# Nanobody variants against a Trichococcus glyoxalase-family protein

The target is the glyoxalase/bleomycin resistance protein/dihydroxybiphenyl dioxygenase from Trichococcus.

Target sequence: MTTANIMLYVDKVEENADFWKKYLDFKETERFDFGDSISIVLAVSPTCNLQLFNIDFIKKNSPEVAAHKPSLLFDVANFDELHEHFTKDDHPVGDIMMVGDARTFNFPDVDGNYYAVREAKE

Starting nanobody (VHH), numbered sequentially along the chain: QVQLQESGGGLVQAGGSLRLSCTTSGFTEFIIFISWFRQAPGEEREFVGRISAGNGDTRYADSVKGRFTISRDNAKNTFYLQMNSLKTEDTAVYYCAAQTIYFKDYYWGQGTQVTVSS

Here is the predicted structure of the unmutated complex.
Amino acid sequence: MTTANIMLYVDKVEENADFWKKYLDFKETERFDFGDSISIVLAVSPTCNLQLFNIDFIKKNSPEVAAHKPSLLFDVANFDELHEHFTKDDHPVGDIMMVGDARTFNFPDVDGNYYAVREAKE
Amino acid sequence: QVQLQESGGGLVQAGGSLRLSCTTSGFTEFIIFISWFRQAPGEEREFVGRISAGNGDTRYADSVKGRFTISRDNAKNTFYLQMNSLKTEDTAVYYCAAQTIYFKDYYWGQGTQVTVSS
Repeated sequence: MTTANIMLYVDKVEENADFWKKYLDFKETERFDFGDSISIVLAVSPTCNLQLFNIDFIKKNSPEVAAHKPSLLFDVANFDELHEHFTKDDHPVGDIMMVGDARTFNFPDVDGNYYAVREAKE
Repeated sequence: QVQLQESGGGLVQAGGSLRLSCTTSGFTEFIIFISWFRQAPGEEREFVGRISAGNGDTRYADSVKGRFTISRDNAKNTFYLQMNSLKTEDTAVYYCAAQTIYFKDYYWGQGTQVTVSS
């Protein structure tokens, strides 16, 4: 079985991890401590993880990858609940729109990087 | 995968010098640090020092500071451990190891023996 691991390079690792846990209910599974920086692994699904690194740590130690920014679309079952959660917390969130036959909205993380949500049909 | 191969070990008299090499291959752009460790018979593996794969900053264990230097060649595929003022207690198998952005565990070389005679 293939597993995907997606690297996100962010300004504030713990604050960004808390964001994903709070809104998308991702589960923290590991932490790495490099001395002057930490990295946090979040399970998105049984076969997909996000791993958060501090962007300055990556620029310093592995600069060739520092410019990588993934475009992510999450299919979620709790679509309306999620949109309301962002709204209730006064967190920026895009309007719900139809793209093809699917409802979609976007939202920024705590660093202002945008991601998309699509309503899951299953 | 990252693969590492050490070379340059051997027998040297106390007070002497020796340079070890570590050649890397595979997913080398994902490496964060190249580290050197050593292990004497019956002892645990001991950190010796490391070099940032990006900017070349180094750190050393107190036991080797001022005597050992880690460097890289311009091609970025080979790293060196220069060992000066060697002591008999430096006798060990020396390993290079890589840390990548993907895993907390090290990728290890097979080791090279350094023996310092009095």

All structures and binding effects described here are predictions, and none has been measured.

## Contacts across the three CDR loops

The first design carries Lys104Phe in the binder's CDR3 and is predicted to impair binding relative to the starting nanobody, which remains the incumbent, or best design so far. Lys104 forms a salt bridge with Glu30 and lies against Phe32, both on a target strand. Phenylalanine could in principle pack there but cannot pair with a carboxylate, so the lost charge is a plausible cause. The variant has no reliable binding pose, which leaves its own contacts unknown.

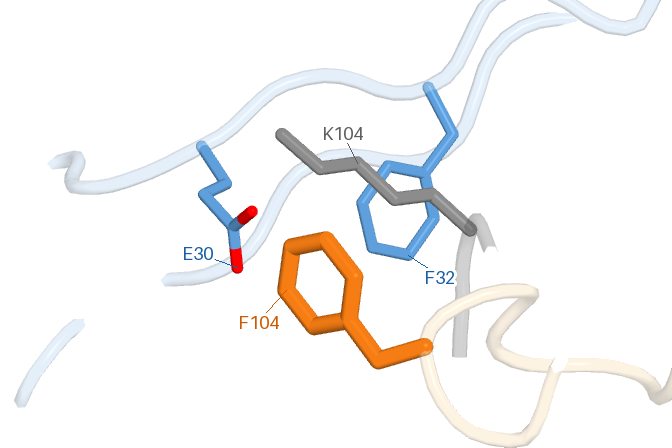
Lys104Phe is overlaid on the incumbent's pose beside target Glu30 and Phe32, with the old side chain in gray, the new one in orange and target residues in blue. Only one of the repeated predictions is pictured each time, with dashes for its possible hydrogen bonds; some don't hold up in repeat predictions, and the text doesn't count them.

Phe33Leu, in CDR1, also reduces predicted binding. The binder's Phe33 rests against Phe57 and Asn61 of a target helix, whereas the leucine design cannot be placed with confidence. Leucine is still hydrophobic, which suggests that the size or flat face of the ring matters here.

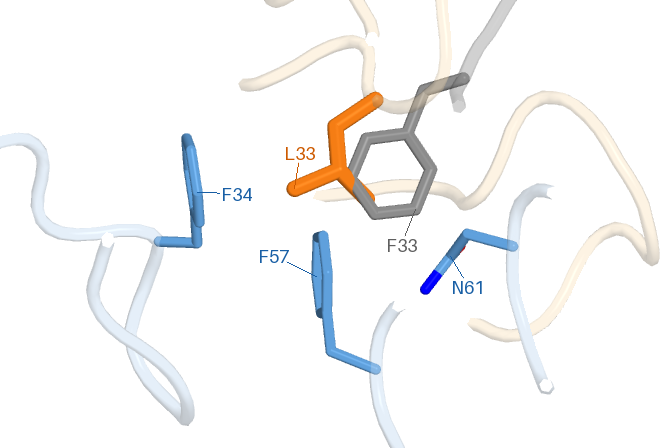
Phe33Leu is shown with target Phe34, Phe57 and Asn61.

With Gly54Asp in CDR2, computed binding goes down. Gly54 makes a main-chain hydrogen bond to the backbone of target Asn61, and with aspartate the binding geometry becomes uncertain. Such a close approach may leave little room for a side chain, or may need a loop conformation that glycine adopts more easily.

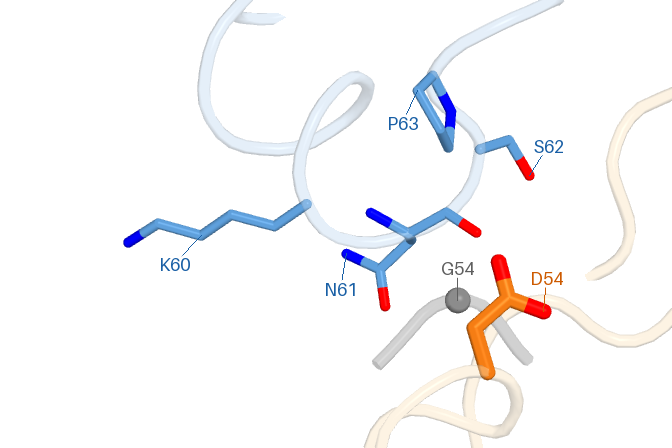
Gly54Asp appears beside target Lys60, Asn61, Ser62 and Pro63.

The CDR3 edit Gln99Ile is predicted to diminish binding. Gln99 only grazes target Phe34, and although a hydrophobic residue might seem a good partner for that ring, the isoleucine design yields no dependable pose. So faint an original contact does not explain the loss.

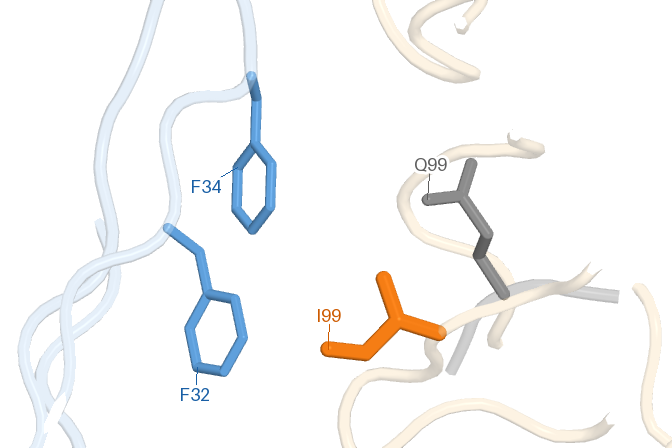
Gln99Ile is drawn with target Phe32 and Phe34.

Gln99Leu likewise lowers predicted binding, and its placement is unresolved. Leucine lacks the β-branch of isoleucine, so branching near the backbone cannot account for both results. The polar glutamine may instead help to support the shape of CDR3.

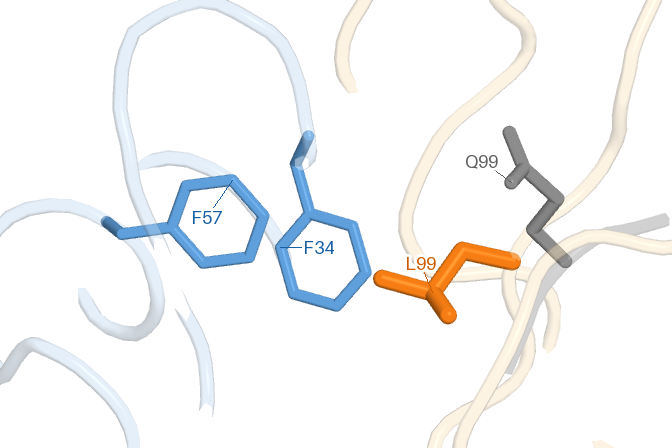
Gln99Leu is shown near target Phe34 and Phe57.

The modelled interface deteriorates with Ile32Thr in CDR1. The binder's Ile32 nestles against target Phe34, Phe57 and Asn61, spanning a loop and a helix. Threonine is smaller and brings a hydroxyl to this largely aromatic patch, probably a poor match, although the variant's pose is too uncertain to show it.

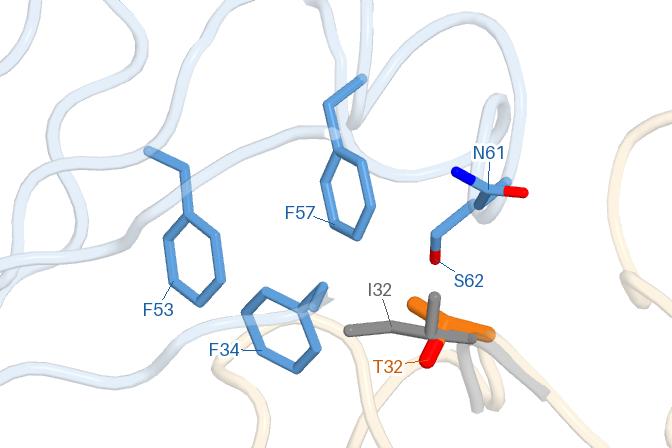
Ile32Thr is overlaid on the incumbent's pose among target Phe34, Phe53, Phe57, Asn61 and Ser62.

Ile101Val, in CDR3, is predicted to impair binding. Ile101 packs against Phe53 on a target strand, and no contacts can be assigned reliably to the valine. The edit removes only one methylene group, so the full reach of isoleucine appears to be useful.

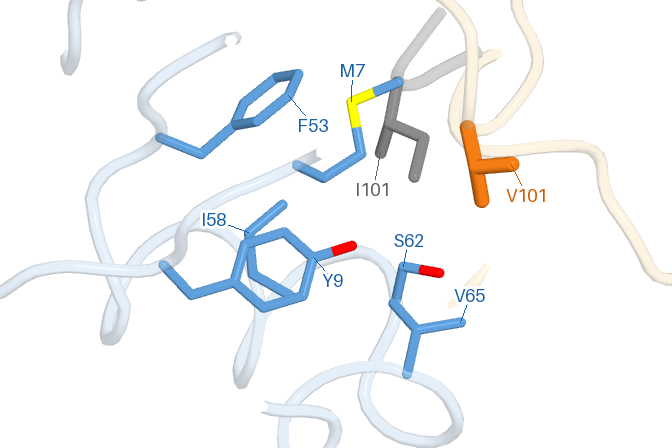
Ile101Val is drawn with target Met7, Tyr9, Phe53, Ile58, Ser62 and Val65.

Predicted binding is reduced by Lys104Tyr, in the same loop. Tyrosine offers a hydroxyl that could hydrogen-bond to target Glu30, yet the design has no well-defined pose. Both aromatic replacements lack the charge and flexibility of lysine, and either property may be what suits target Glu30 and Phe32. The starting nanobody is still the incumbent.

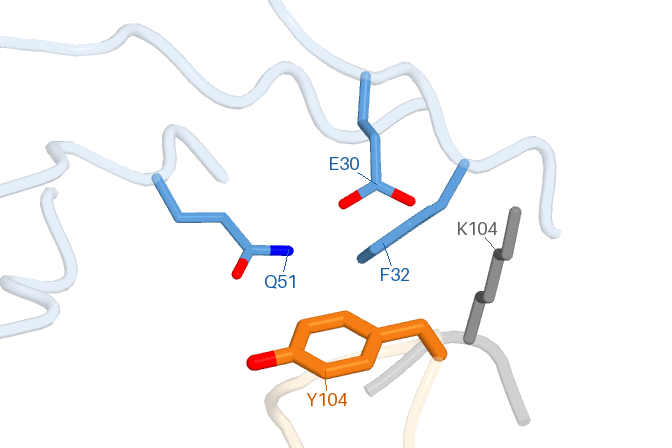
Lys104Tyr is superimposed on the incumbent's pose next to target Glu30, Phe32 and Gln51.

## Around target Glu64 and Phe32

Phe30Gly, in CDR1, is predicted to boost binding greatly. Phe30 leans on target Val65, whereas Gly30 forms a backbone hydrogen bond to Glu64 in the same short helix. Its neighbours in the binder also gain contacts: Glu29 now packs against target Val65, and the backbone of Ile31 hydrogen-bonds to target Ser62.

A likely reading is that removing the bulky ring, together with the conformational freedom of glycine, lets the CDR1 main chain settle against the target. A hydrophobic contact can thus look useful while standing in the way of a better arrangement. This design becomes the incumbent, and Phe30Gly is carried forward.

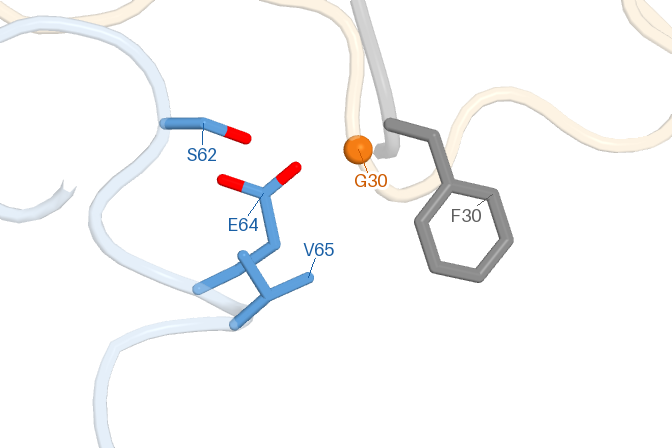
Phe30Gly is shown with target Ser62, Glu64 and Val65.

Adding Phe103Arg in CDR3 is predicted to improve binding further. Phe103 has no consistent contact with the target, and Arg103 merely brushes target Phe32. The clearer gains lie elsewhere: binder Arg50 in CDR2 forms a salt bridge with target Asp36, and binder Ile101 picks up target Met7. The benefit may therefore be indirect, perhaps a small adjustment of the loops once an unengaged aromatic group gives way to a residue that is comfortable in water. The new incumbent carries Phe30Gly + Phe103Arg.

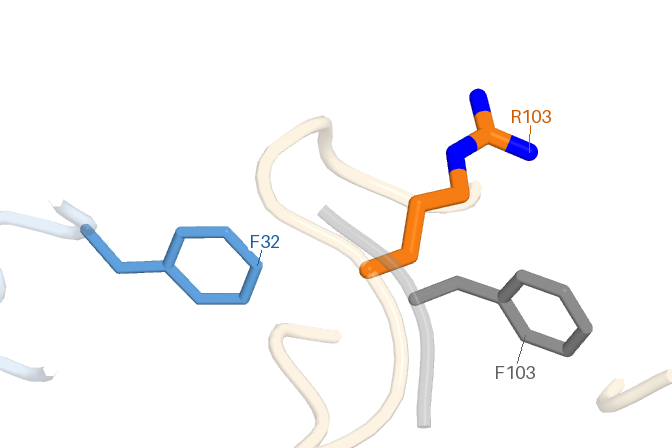
Phe103Arg appears beside target Phe32.

## The hydrophobic surface around target Phe53 and Phe57

On this background, Ile32Arg in CDR1 makes computed binding go down sharply. Ile32 still sits against target Phe34, Phe57 and Asn61, while the arginine design cannot be positioned reliably. A long, charged side chain is probably hard to fit among these rings and costly to withdraw from water.

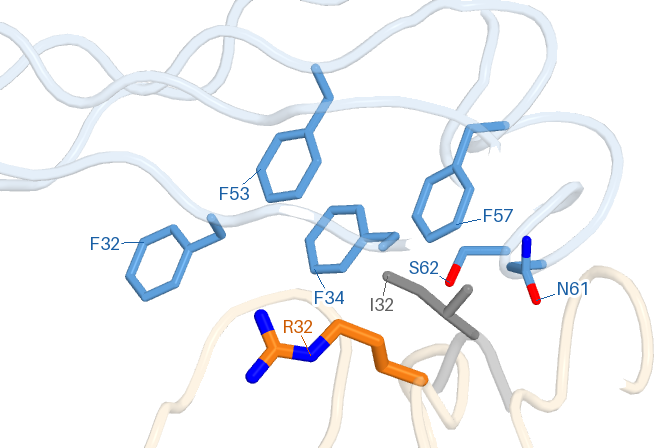
Ile32Arg is drawn among target Phe32, Phe34, Phe53, Phe57, Asn61 and Ser62.

Ile32Thr, now made on the two-edit incumbent, greatly reduces predicted binding. The same isoleucine contacts are at stake, and again no trustworthy pose emerges. The gains elsewhere evidently do not make this residue dispensable. With a small polar and a large charged replacement both disfavored, the position appears to need a nonpolar side chain that fits the patch.

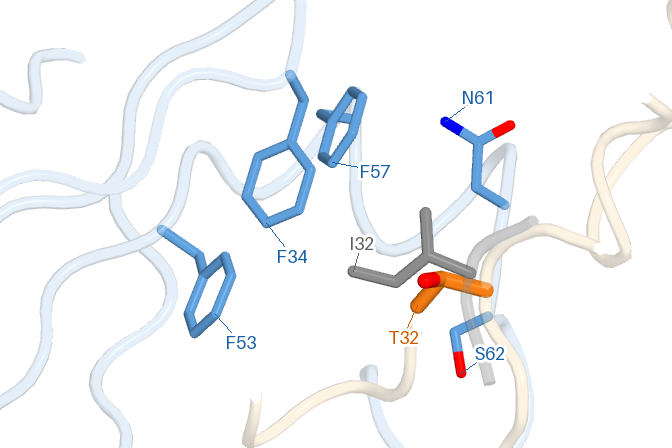
Ile32Thr is overlaid on the two-edit incumbent's pose with target Phe34, Phe53, Phe57, Asn61 and Ser62.

With Ile101Tyr in CDR3, the modelled interface deteriorates severely. In the incumbent, Ile101 touches target Met7, Phe53 and Val65, all of them nonpolar. The tyrosine design has no settled placement, but its ring and hydroxyl may be too large or too polar for the site. Together with the valine result, this suggests a close fit that tolerates neither trimming nor much extra bulk.

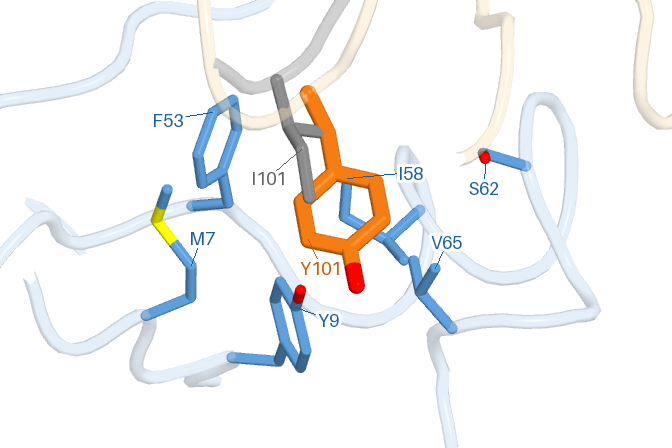
Ile101Tyr is superimposed on the incumbent's pose among target Met7, Tyr9, Phe53, Ile58, Ser62 and Val65.

## Polar contacts from target Lys60 to Ser62

Asp57Tyr, in CDR2, is predicted to diminish binding strongly. The binder's Asp57 forms a salt bridge with Lys60 on the target helix. Neutral tyrosine cannot preserve that charge pair, and its bulk may add to the penalty, though the variant's pose is too doubtful to separate these effects.

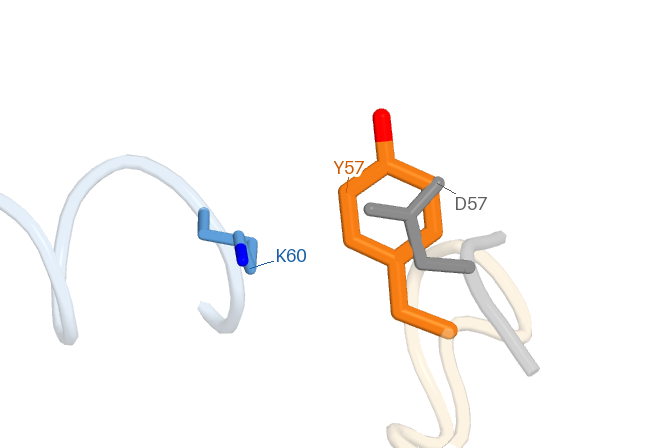
Asp57Tyr is shown next to target Lys60.

Computed binding also falls steeply with Ser52Tyr in CDR2. Ser52 hydrogen-bonds to target Asn61, which is also contacted by binder Ile32, Phe33 and Gly54. Tyrosine retains a hydroxyl but holds it much farther from the backbone, and the design gives no dependable complex. This crowded spot probably has room only for a short side chain.

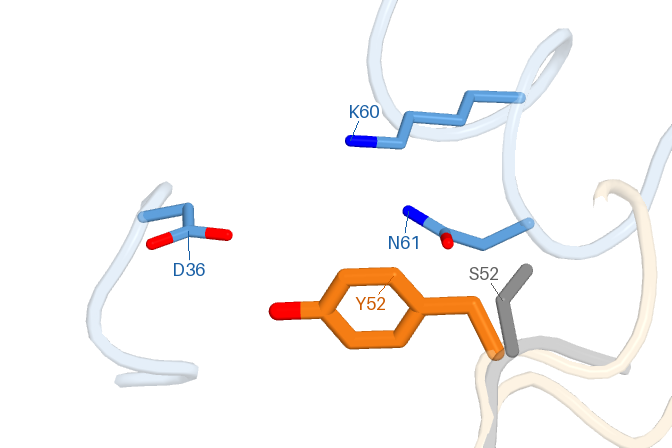
Ser52Tyr is overlaid on the incumbent's pose near target Asp36, Lys60 and Asn61.

With Ile31Ser in CDR1, predicted binding is essentially unchanged. Ser31 keeps the backbone hydrogen bond that Ile31 makes to target Ser62, and binder Glu29 gains a packing contact with target Glu64. Because position 31 engages the target through its main chain, the side chain seems to matter little. The edit is not carried forward.

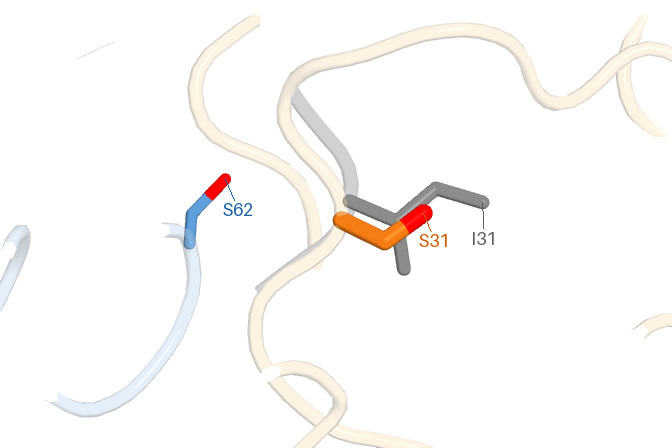
Ile31Ser is drawn beside target Ser62.

## The interface as a whole

The best design overall is Phe30Gly + Phe103Arg. Its predicted binding is much improved over the start, and its interface is modelled with moderate confidence.

Final sequence: QVQLQESGGGLVQAGGSLRLSCTTSGFTEGIIFISWFRQAPGEEREFVGRISAGNGDTRYADSVKGRFTISRDNAKNTFYLQMNSLKTEDTAVYYCAAQTIYRKDYYWGQGTQVTVSS

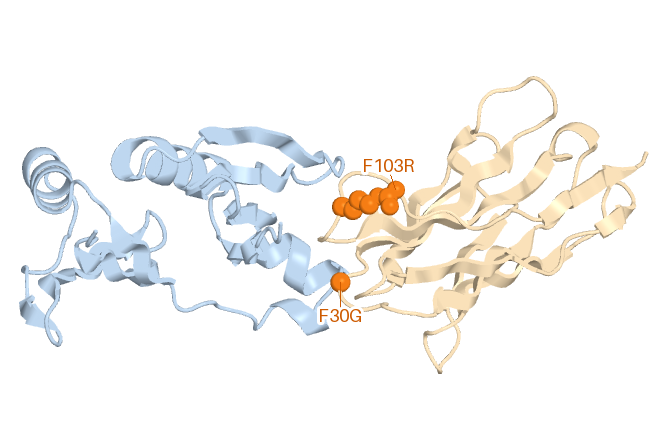
The whole final complex is shown with the target in pale blue, the binder in pale orange and the edits Phe30Gly + Phe103Arg as orange spheres.

The predictions favor a binder that covers the target's hydrophobic surface with closely fitting nonpolar side chains. Binder Ile32 and Phe33 meet target Phe57 and Asn61, with Ile32 also reaching Phe34, while binder Ile101 fits against target Met7, Phe53 and Val65. Binder Tyr102 also touches Met7, though no edit tests it.

Around this patch, the favored design makes close polar contacts. In CDR1, glycine at position 30 appears to let the backbone reach target Ser62 and Glu64, and position 31 accepts isoleucine or serine. In CDR2, the small Ser52 and Gly54 engage target Asn61, and acidic Asp57 pairs with target Lys60. Binder Arg50 and Arg59, neither of them varied, both form salt bridges with target Asp36. In CDR3, the predictions prefer glutamine at 99, arginine at 103 and lysine at 104, although in the final model that lysine packs against target Glu30 and Phe32 without a clear salt bridge.

The changes to avoid, according to these predictions, are polar or charged residues at binder position 32, smaller side chains at 33 or 101, aspartate at 54, isoleucine or leucine at 99, and bulky aromatic rings at 30, 52, 57, 101, 103 or 104.